# Editing a Minibinder Against the Chemotaxis Protein CheW

The target is the bacterial chemotaxis protein CheW.

Target sequence: MNAVVQTRPHLPAVAPTHAVAVREEPTQYLTFQLAGESFAIGILSIKEIIEYHTLTEVPMMPASVRGVINLRGAVVPVMDLLARFGRPSSEVTKRTCIVIVEIEADEERQVIGVVVDAVNEVLDIDAADIEPPPSFGANIRTDFIQGMGKVKGKFVILLNVHQVLSIDDLQAATAATKENGQHL

Starting binder sequence: PSREEKFKIIREALIEFFRERGYSEEDVQRYADLFREAELEGYSIDDALEIVAEEAGMMAVQLYVVVKKLGV

The predicted pose of the binder on its target:
Amino acid sequence: MNAVVQTRPHLPAVAPTHAVAVREEPTQYLTFQLAGESFAIGILSIKEIIEYHTLTEVPMMPASVRGVINLRGAVVPVMDLLARFGRPSSEVTKRTCIVIVEIEADEERQVIGVVVDAVNEVLDIDAADIEPPPSFGANIRTDFIQGMGKVKGKFVILLNVHQVLSIDDLQAATAATKENGQHL
Amino acid sequence: PSREEKFKIIREALIEFFRERGYSEEDVQRYADLFREAELEGYSIDDALEIVAEEAGMMAVQLYVVVKKLGV
Repeated sequence: MNAVVQTRPHLPAVAPTHAVAVREEPTQYLTFQLAGESFAIGILSIKEIIEYHTLTEVPMMPASVRGVINLRGAVVPVMDLLARFGRPSSEVTKRTCIVIVEIEADEERQVIGVVVDAVNEVLDIDAADIEPPPSFGANIRTDFIQGMGKVKGKFVILLNVHQVLSIDDLQAATAATKENGQHL
Repeated sequence: PSREEKFKIIREALIEFFRERGYSEEDVQRYADLFREAELEGYSIDDALEIVAEEAGMMAVQLYVVVKKLGV
């Protein structure tokens, strides 16, 4: 089995068979903290969580890309979510983590790390407890928000990872890393 | 799947997880044995994962992600 290959045991093949009966099954999310606010990402997009360690800075990076890491031989760009939202970055602490996320773009899988201030837990959020993204001043682009999950009387911002983790920003960071490593 | 089958599937996934992260075979076996012992003592899967995570010096959520993706 190739190291890059199978990632979705339950996803259908590339077939036009999307007429699956909808169940009211809760979707599982990893919740985490950014600047005192609670966010979440659907667990199926997450490959793993690692402790923060020194990143390799790459010249000419977009502001939202903090650097790259070597993840078992692969170069993985690491995004600063606060910078992506147009906010000041948090300080790195012992609780700081990198959440390794995998998305599919243009028939390719891209692996991106995101820096978070702390990881909380994995929990279920019923579809009935998810509200549409707010249309008012949330200070975060609405297309970055999948919805607002209600958990124990508080809201958690459910991120749209495909929108937040823009392919153009990641391609630029990846290309810069390859030139740096290959030149020398 | 039965409790025994679930624990077996998870134990095998934990072994692979720890090997991929470069843990020694001694540590991998120790964590797998600890998970097995928790099973035999009647712990829930979640409690067994917390026991292993503490022994491995990591956050339980790191193991929960592995297990939740198995679909068991």

Every structure here, and every verdict on whether an edit strengthens or weakens binding, is a computer prediction that no experiment has confirmed.

## E20→Q + K68→L + K69→L

Q: The binder's E20, on helix 1, only grazes the target's R72. On helix 4, K68 packs against the target's Q28 and V122, and the side chain of K69 hydrogen-bonds to the backbone of the target's I46. Would E20→Q + K68→L + K69→L hurt how this binder sticks to the target?

A: Yes, it's predicted to hurt, and badly. The mutant yields no reliable docked structure, so its new contacts can't be read. One likely factor is that leucine cannot make the side-chain hydrogen bond K69 was making. With three edits at once, the blame can't be assigned to any one of them. The starting design remains the best design so far.

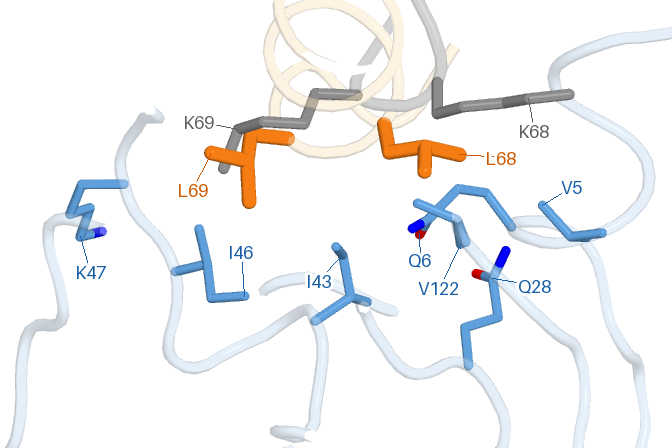
Close-up of K68→L and K69→L near the target's Q28, I43, I46 and V122, with old side chains gray, new ones orange and target residues blue. In every panel, a dashed line is a polar contact in that particular model; the text goes by what most predictions agree on, which may be fewer bonds.

## Q62→M + Y64→P + L70→F

Q: All three residues sit on helix 4. Q62 packs on the target's I49 and hydrogen-bonds to its backbone, Y64 lightly touches the target's V122, and L70 has no steady contact with the target. Would Q62→M + Y64→P + L70→F make the binder better?

A: Probably not; it looks much worse. Again the predicted complex is too uncertain to give contacts. Proline is a poor fit inside a helix, and methionine cannot replace the hydrogen bond of Q62, so either could plausibly contribute. The edits are not separated, and none is kept.

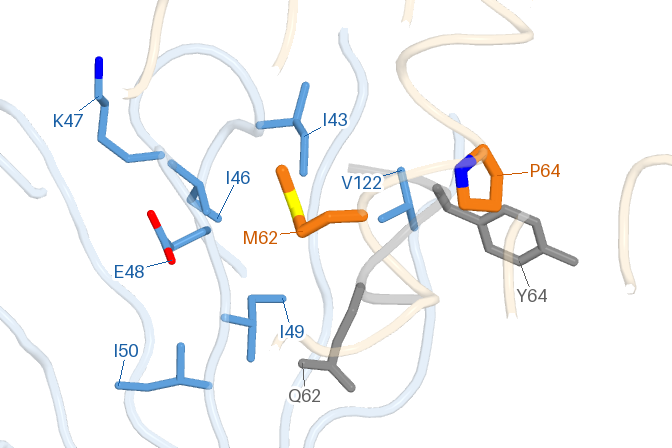
Close-up of Q62→M and Y64→P near the target's I46, I49 and V122.

## R21→M + K69→E + L70→F

Q: R21, on helix 1, forms a salt bridge with the target's E48, though it also lies close to the target's R72, which carries the same charge. K69 holds its hydrogen bond to the backbone of I46, and L70 touches nothing steadily. Can you please tell me, is the R21→M + K69→E + L70→F mutant better, worse, or the same as the best design so far for binding the target?

A: Worse, by a large predicted margin. No trustworthy interface emerges. Methionine has no charge with which to pair with E48, which may be part of the trouble, but the other two edits came along with it. The starting design still leads.

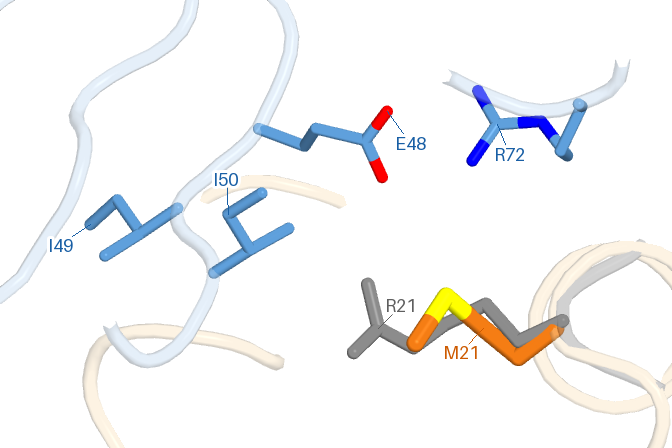
Close-up of R21→M, with the mutant laid onto the earlier design's pose, near the target's E48, I49, I50 and R72.

## K69→R

Q: Here is a single edit, and a conservative one: positive charge for positive charge. K69 begins with its hydrogen bond to the backbone of the target's I46. Relative to the best design so far, would K69→R be expected to raise or lower binding to the target?

A: Lower it, most likely. This is a plain loss, though not a collapse. R69 hydrogen-bonds to the backbone of the target's L44 instead, packs on K47 and forms a salt bridge with E102. Meanwhile the binder shifts: M59 loses C97 and V61 loses E121, although Y64 and K68 pick up contacts. The new local contacts perhaps don't repay what is lost elsewhere. The edit is dropped.

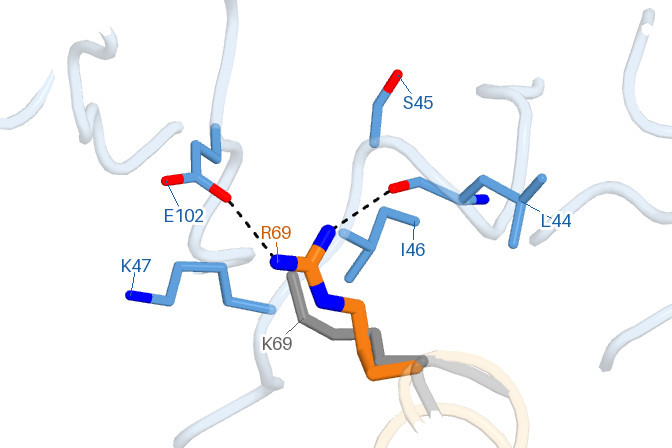
Close-up of K69→R, with the old binder laid onto the new pose, near the target's L44, I46, K47 and E102.

## Y64→K

Q: Y64, on helix 4, makes only slight contact with the target's V122. The edit swaps a large aromatic side chain for a flexible, positively charged one. Is the Y64→K mutant worse at binding the target than the best design so far?

A: No, it is predicted to be better. K64 touches V122 just as lightly as the tyrosine did, and the binder settles into a somewhat shifted pose. The contacts at this position don't explain the gain. Y64→K is kept, so the best design so far now carries K64.

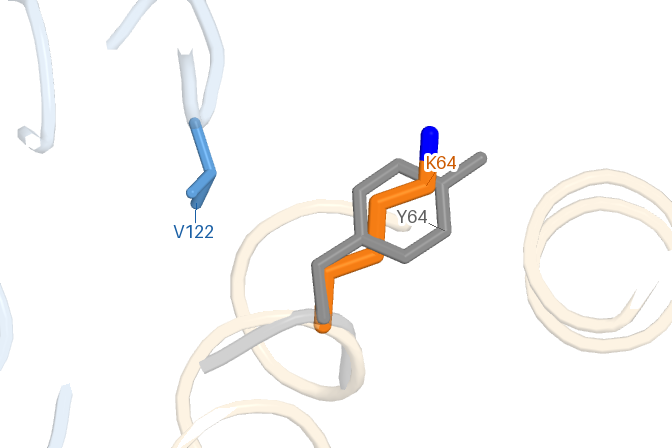
Close-up of Y64→K near the target's V122.

## E20→R + R21→L + K69→R

Q: In the new best design, E20 still only grazes the target's R72, and R21 still pairs with E48. K69 now hydrogen-bonds to the backbone of both L44 and I46. Would E20→R + R21→L + K69→R hurt how this binder sticks to the target?

A: Yes, it's predicted to hurt a great deal. R69 keeps both hydrogen bonds, packs on K47 and adds a salt bridge with E102. On helix 1, however, L21 has no steady contact, and R20 packs on R72, a residue of like charge. Losing the E48 salt bridge is a likely contributor, though the edits are not tested apart. The K64 design stays in front.

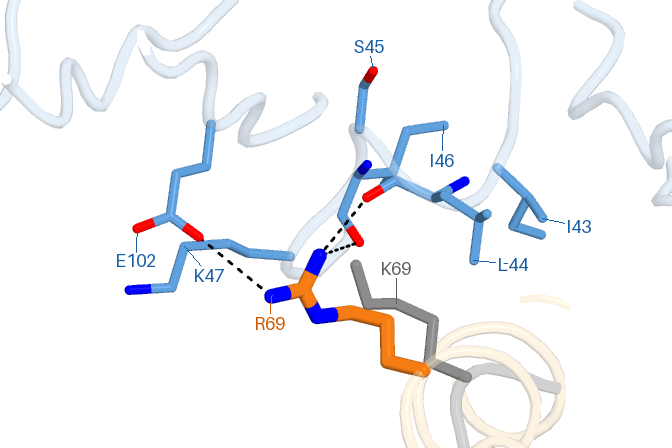
Close-up of K69→R near the target's L44, I46, K47 and E102.

## R21→F + K68→E + K69→R

Q: R21 holds its salt bridge with the target's E48, K68 packs on I43 and V122, and K69 hydrogen-bonds to the backbone of L44 and I46. Would R21→F + K68→E + K69→R make the binder better?

A: Probably not; it looks far worse. The model can't place this mutant with any confidence. Phenylalanine, like the leucine before it, cannot form a salt bridge with E48, which may matter here. How much K68→E or K69→R adds is unknown. Nothing carries forward.

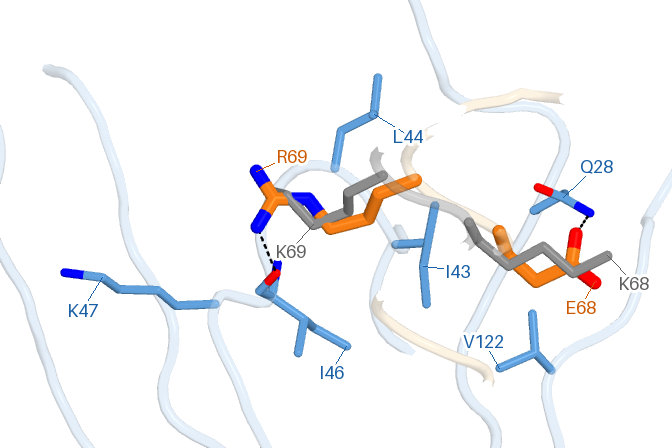
Close-up of K69→R and K68→E near the target's I43, L44, I46 and V122.

## M59→Y + V65→A + K69→N

Q: M59, in the loop before helix 4, packs on the target's C97. V65 packs on three isoleucines, I43, I46 and I49. K69 bonds to the backbone of L44 and I46. Can you please tell me, is the M59→Y + V65→A + K69→N mutant better, worse, or the same as the best design so far for binding the target?

A: Worse, and heavily so by prediction. No dependable contacts come out. Alanine is smaller than valine and offers the isoleucines less greasy surface, a reasonable suspect among three untested ones. The best design so far is unchanged.

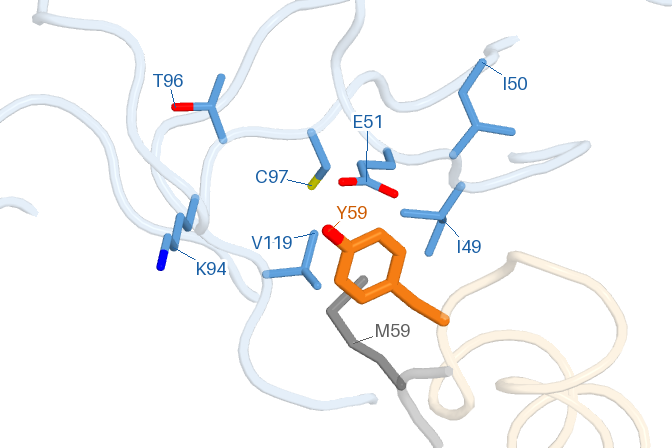
Close-up of M59→Y near the target's I49, C97 and V119.

## R21→K

Q: Now R21 is edited alone, and the positive charge is preserved. The arginine pairs with the target's E48 while sitting near the like-charged R72. Relative to the best design so far, would R21→K be expected to raise or lower binding to the target?

A: Lower it, most likely, by a plain margin. K21 keeps the salt bridge with E48, yet V65 on helix 4 no longer packs on I49. Charge alone therefore seems not to be enough at this position; the larger arginine may suit it better. R21 stays.

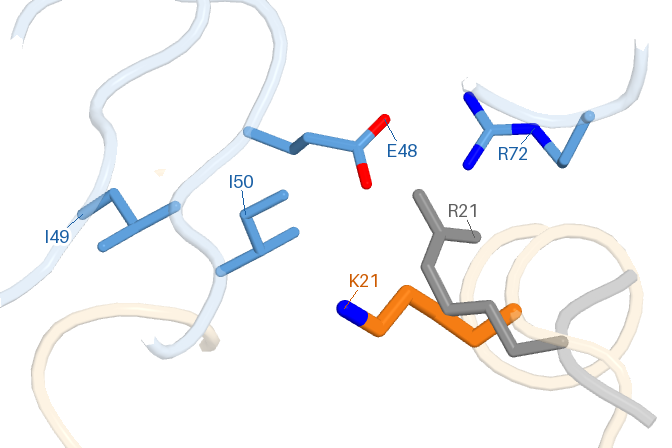
Close-up of R21→K near the target's E48, I49, I50 and R72.

## M59→I + V61→K + Q62→I

Q: M59 packs on the target's C97. V61 packs on I49, V119 and E121. Q62 packs on I49 and hydrogen-bonds to its backbone. Is the M59→I + V61→K + Q62→I mutant worse at binding the target than the best design so far?

A: Yes, it is predicted to be much worse, with no believable pose to inspect. The mutant puts a charge where a greasy valine packed, and a greasy isoleucine where a polar glutamine bonded. Either mismatch could contribute, but they can't be told apart. All three edits are dropped.

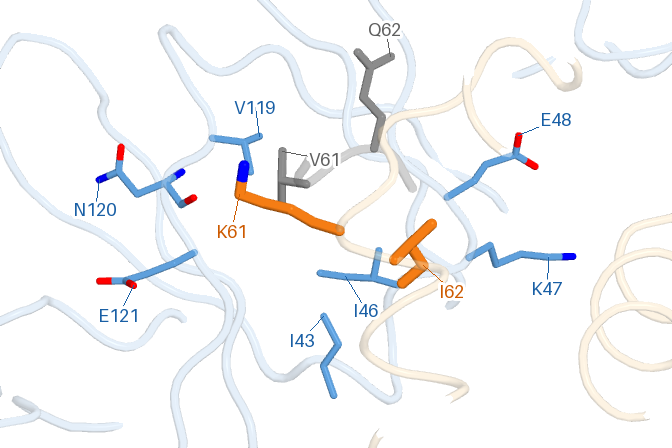
Close-up of V61→K and Q62→I near the target's I46, V119 and E121.

## E39→G

Q: E39 lies on helix 2 and has no steady contact with the target. Glycine removes its side chain altogether. Would E39→G hurt how this binder sticks to the target?

A: No, likely no real effect. G39 touches nothing either. The pose moves a little and V65 loses its packing on I49, but the predicted binding stays about level. That fits a residue with no direct role at the interface. With no gain to bank, the best design so far keeps E39.

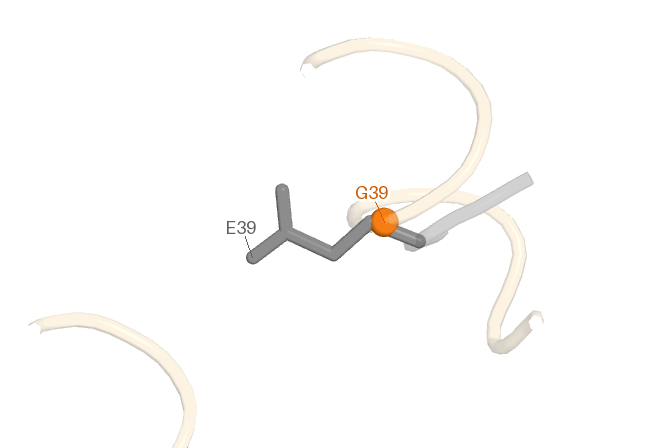
Close-up of E39→G, where no target residue is close enough to be drawn.

## R21→D + Q62→V + K69→I

Q: R21 pairs with the target's E48, Q62 packs on I49 and bonds to its backbone, and K69 bonds to the backbone of L44 and I46. Would R21→D + Q62→V + K69→I make the binder better?

A: Probably not; it looks far worse. The predicted complex is again unreliable. Aspartate would set a negative charge against the negative E48, so repulsion is a fair guess, while valine and isoleucine both give up side-chain hydrogen bonds. The three effects remain entangled, and the best design so far holds.

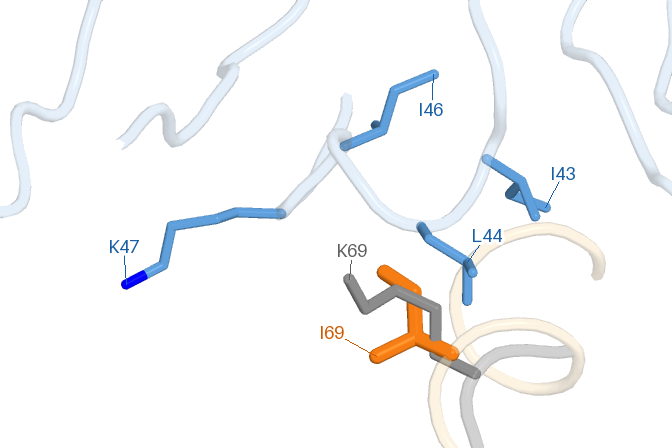
Close-up of K69→I, with the mutant laid onto the earlier design's pose, near the target's I43, L44, I46 and K47.

## R21→W + V61→W + V65→W

Q: R21 makes the E48 salt bridge. V61 packs on the target's I49, V119 and E121, and V65 packs on I43, I46 and I49. Can you please tell me, is the R21→W + V61→W + V65→W mutant better, worse, or the same as the best design so far for binding the target?

A: Worse, by a wide predicted margin, with no contacts that can be trusted. Tryptophan is greasy, but it is far bulkier than valine and may not fit where the valines pack. It also carries no charge to offer E48. Which position suffers most is not resolved, and no tryptophan is kept.

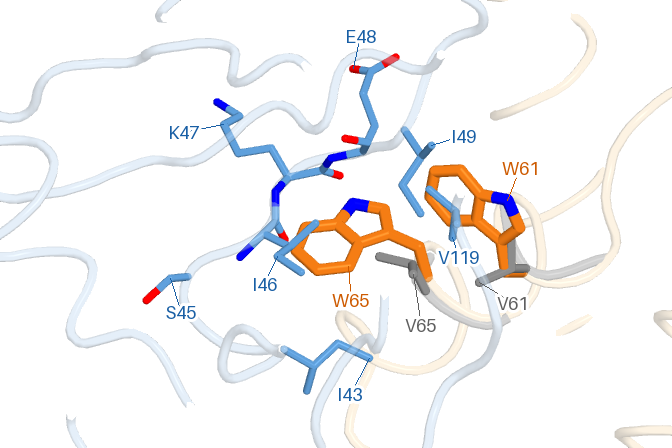
Close-up of V61→W and V65→W, with the mutant laid onto the earlier design's pose, near the target's I43, I46, I49 and V119.

## R21→K + D47→E + K64→Q

Q: R21 pairs with the target's E48, the binder's D47 on helix 3 touches nothing steadily, and K64 grazes V122. Relative to the best design so far, would R21→K + D47→E + K64→Q be expected to raise or lower binding to the target?

A: Lower it, most likely, and by a lot. K21 now only brushes I49 and I50, without its salt bridge. E47 makes no contact. Q64 does pack on V122, but V65 loses I46 and K68 loses I43. The missing E48 pairing probably contributes, though the edits are not isolated. The K64 design still leads.

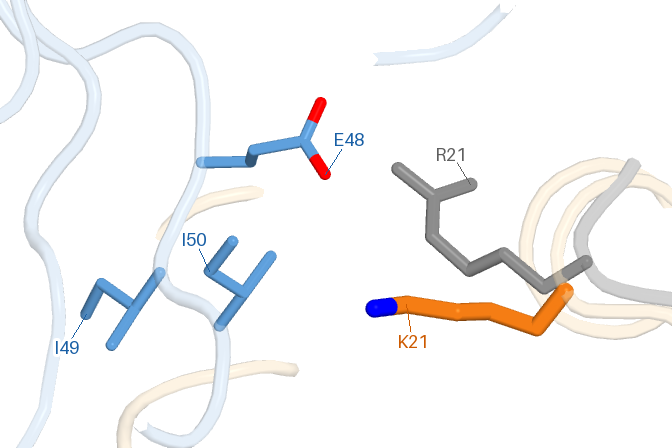
Close-up of R21→K, with the old binder laid onto the new pose, near the target's E48, I49 and I50.

## Q62→K + K68→G + K69→R

Q: Q62 packs on the target's I49 and bonds to its backbone, K68 packs on I43 and V122, and K69 bonds to the backbone of L44 and I46. Is the Q62→K + K68→G + K69→R mutant worse at binding the target than the best design so far?

A: No, it is predicted to be better. K62 still packs on I49 and trades its hydrogen bond for a salt bridge with E51. R69 keeps both backbone bonds and packs on I46 and K47. G68 makes only faint contact, K64 now packs on V122, and M59 loses C97. The new charge pairing may help, but credit belongs to the set. All three edits are kept.

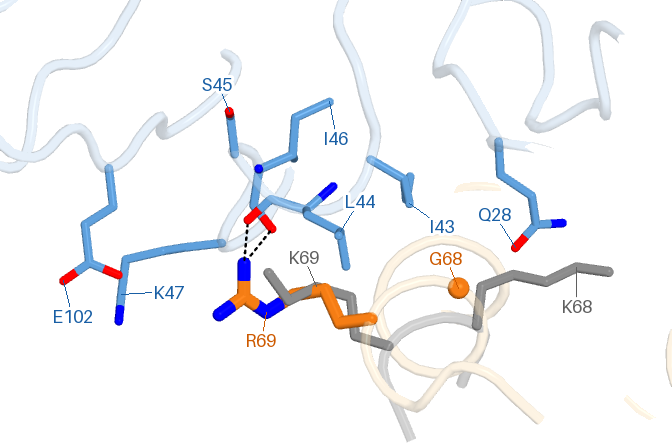
Close-up of K69→R and K68→G near the target's Q28, I43, L44, I46 and K47.

## The design that comes out on top

The overall best is this last mutant, which carries Q62→K + Y64→K + K68→G + K69→R relative to the start. It is predicted to bind far better than the starting design, through a confidently modelled interface.

Final binder sequence: PSREEKFKIIREALIEFFRERGYSEEDVQRYADLFREAELEGYSIDDALEIVAEEAGMMAVKLKVVVGRLGV

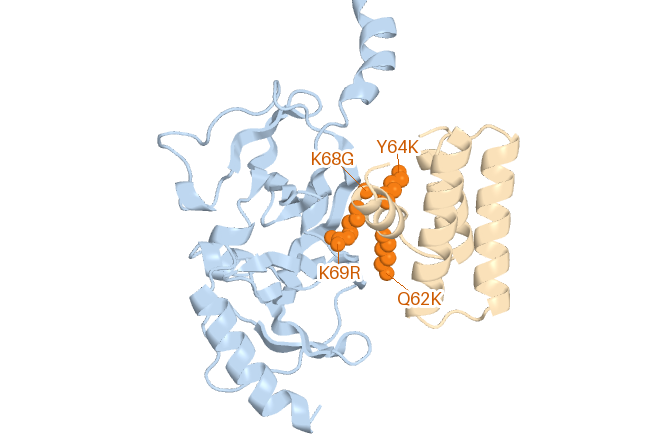
The whole final complex, with the target pale blue, the binder pale orange, and the side chains that differ from the start shown as orange spheres.

## What this target wants from a binder

The predictions favor a binder that sets helix 4 against the target's I43–I49 stretch and anchors helix 1 at E48.

At position 21, they favor arginine. Lysine alone is predicted to be worse, and every uncharged or negative replacement appears only in mutants that do much worse, always with other edits.

At 61 and 65, keep compact, greasy valine facing the isoleucines. Lysine or tryptophan at 61, and alanine or tryptophan at 65, all fall in failing combinations, so the case is suggestive rather than proven. M59 also packs on the target, and its replacements, tyrosine and isoleucine, carry the same doubt.

At 62, favor a side chain that can both pack on I49 and make a polar or charged contact: glutamine serves, and lysine, which reaches E51, belongs to the best set. Purely greasy choices appear only in poor mutants.

At 64, lysine is the one clearly isolated gain, for reasons the contacts don't reveal. At 69, favor a long, positive side chain that bonds to the backbone of L44 and I46. Arginine there depends on its surroundings: it is worse alone in the starting design, yet part of the final set. At 68, glycine is tolerated within that set, while leucine and glutamate occur only in losing mixtures.

Above all, avoid removing the positive charge that faces E48, and be wary of swapping helix 4's polar contacts for grease.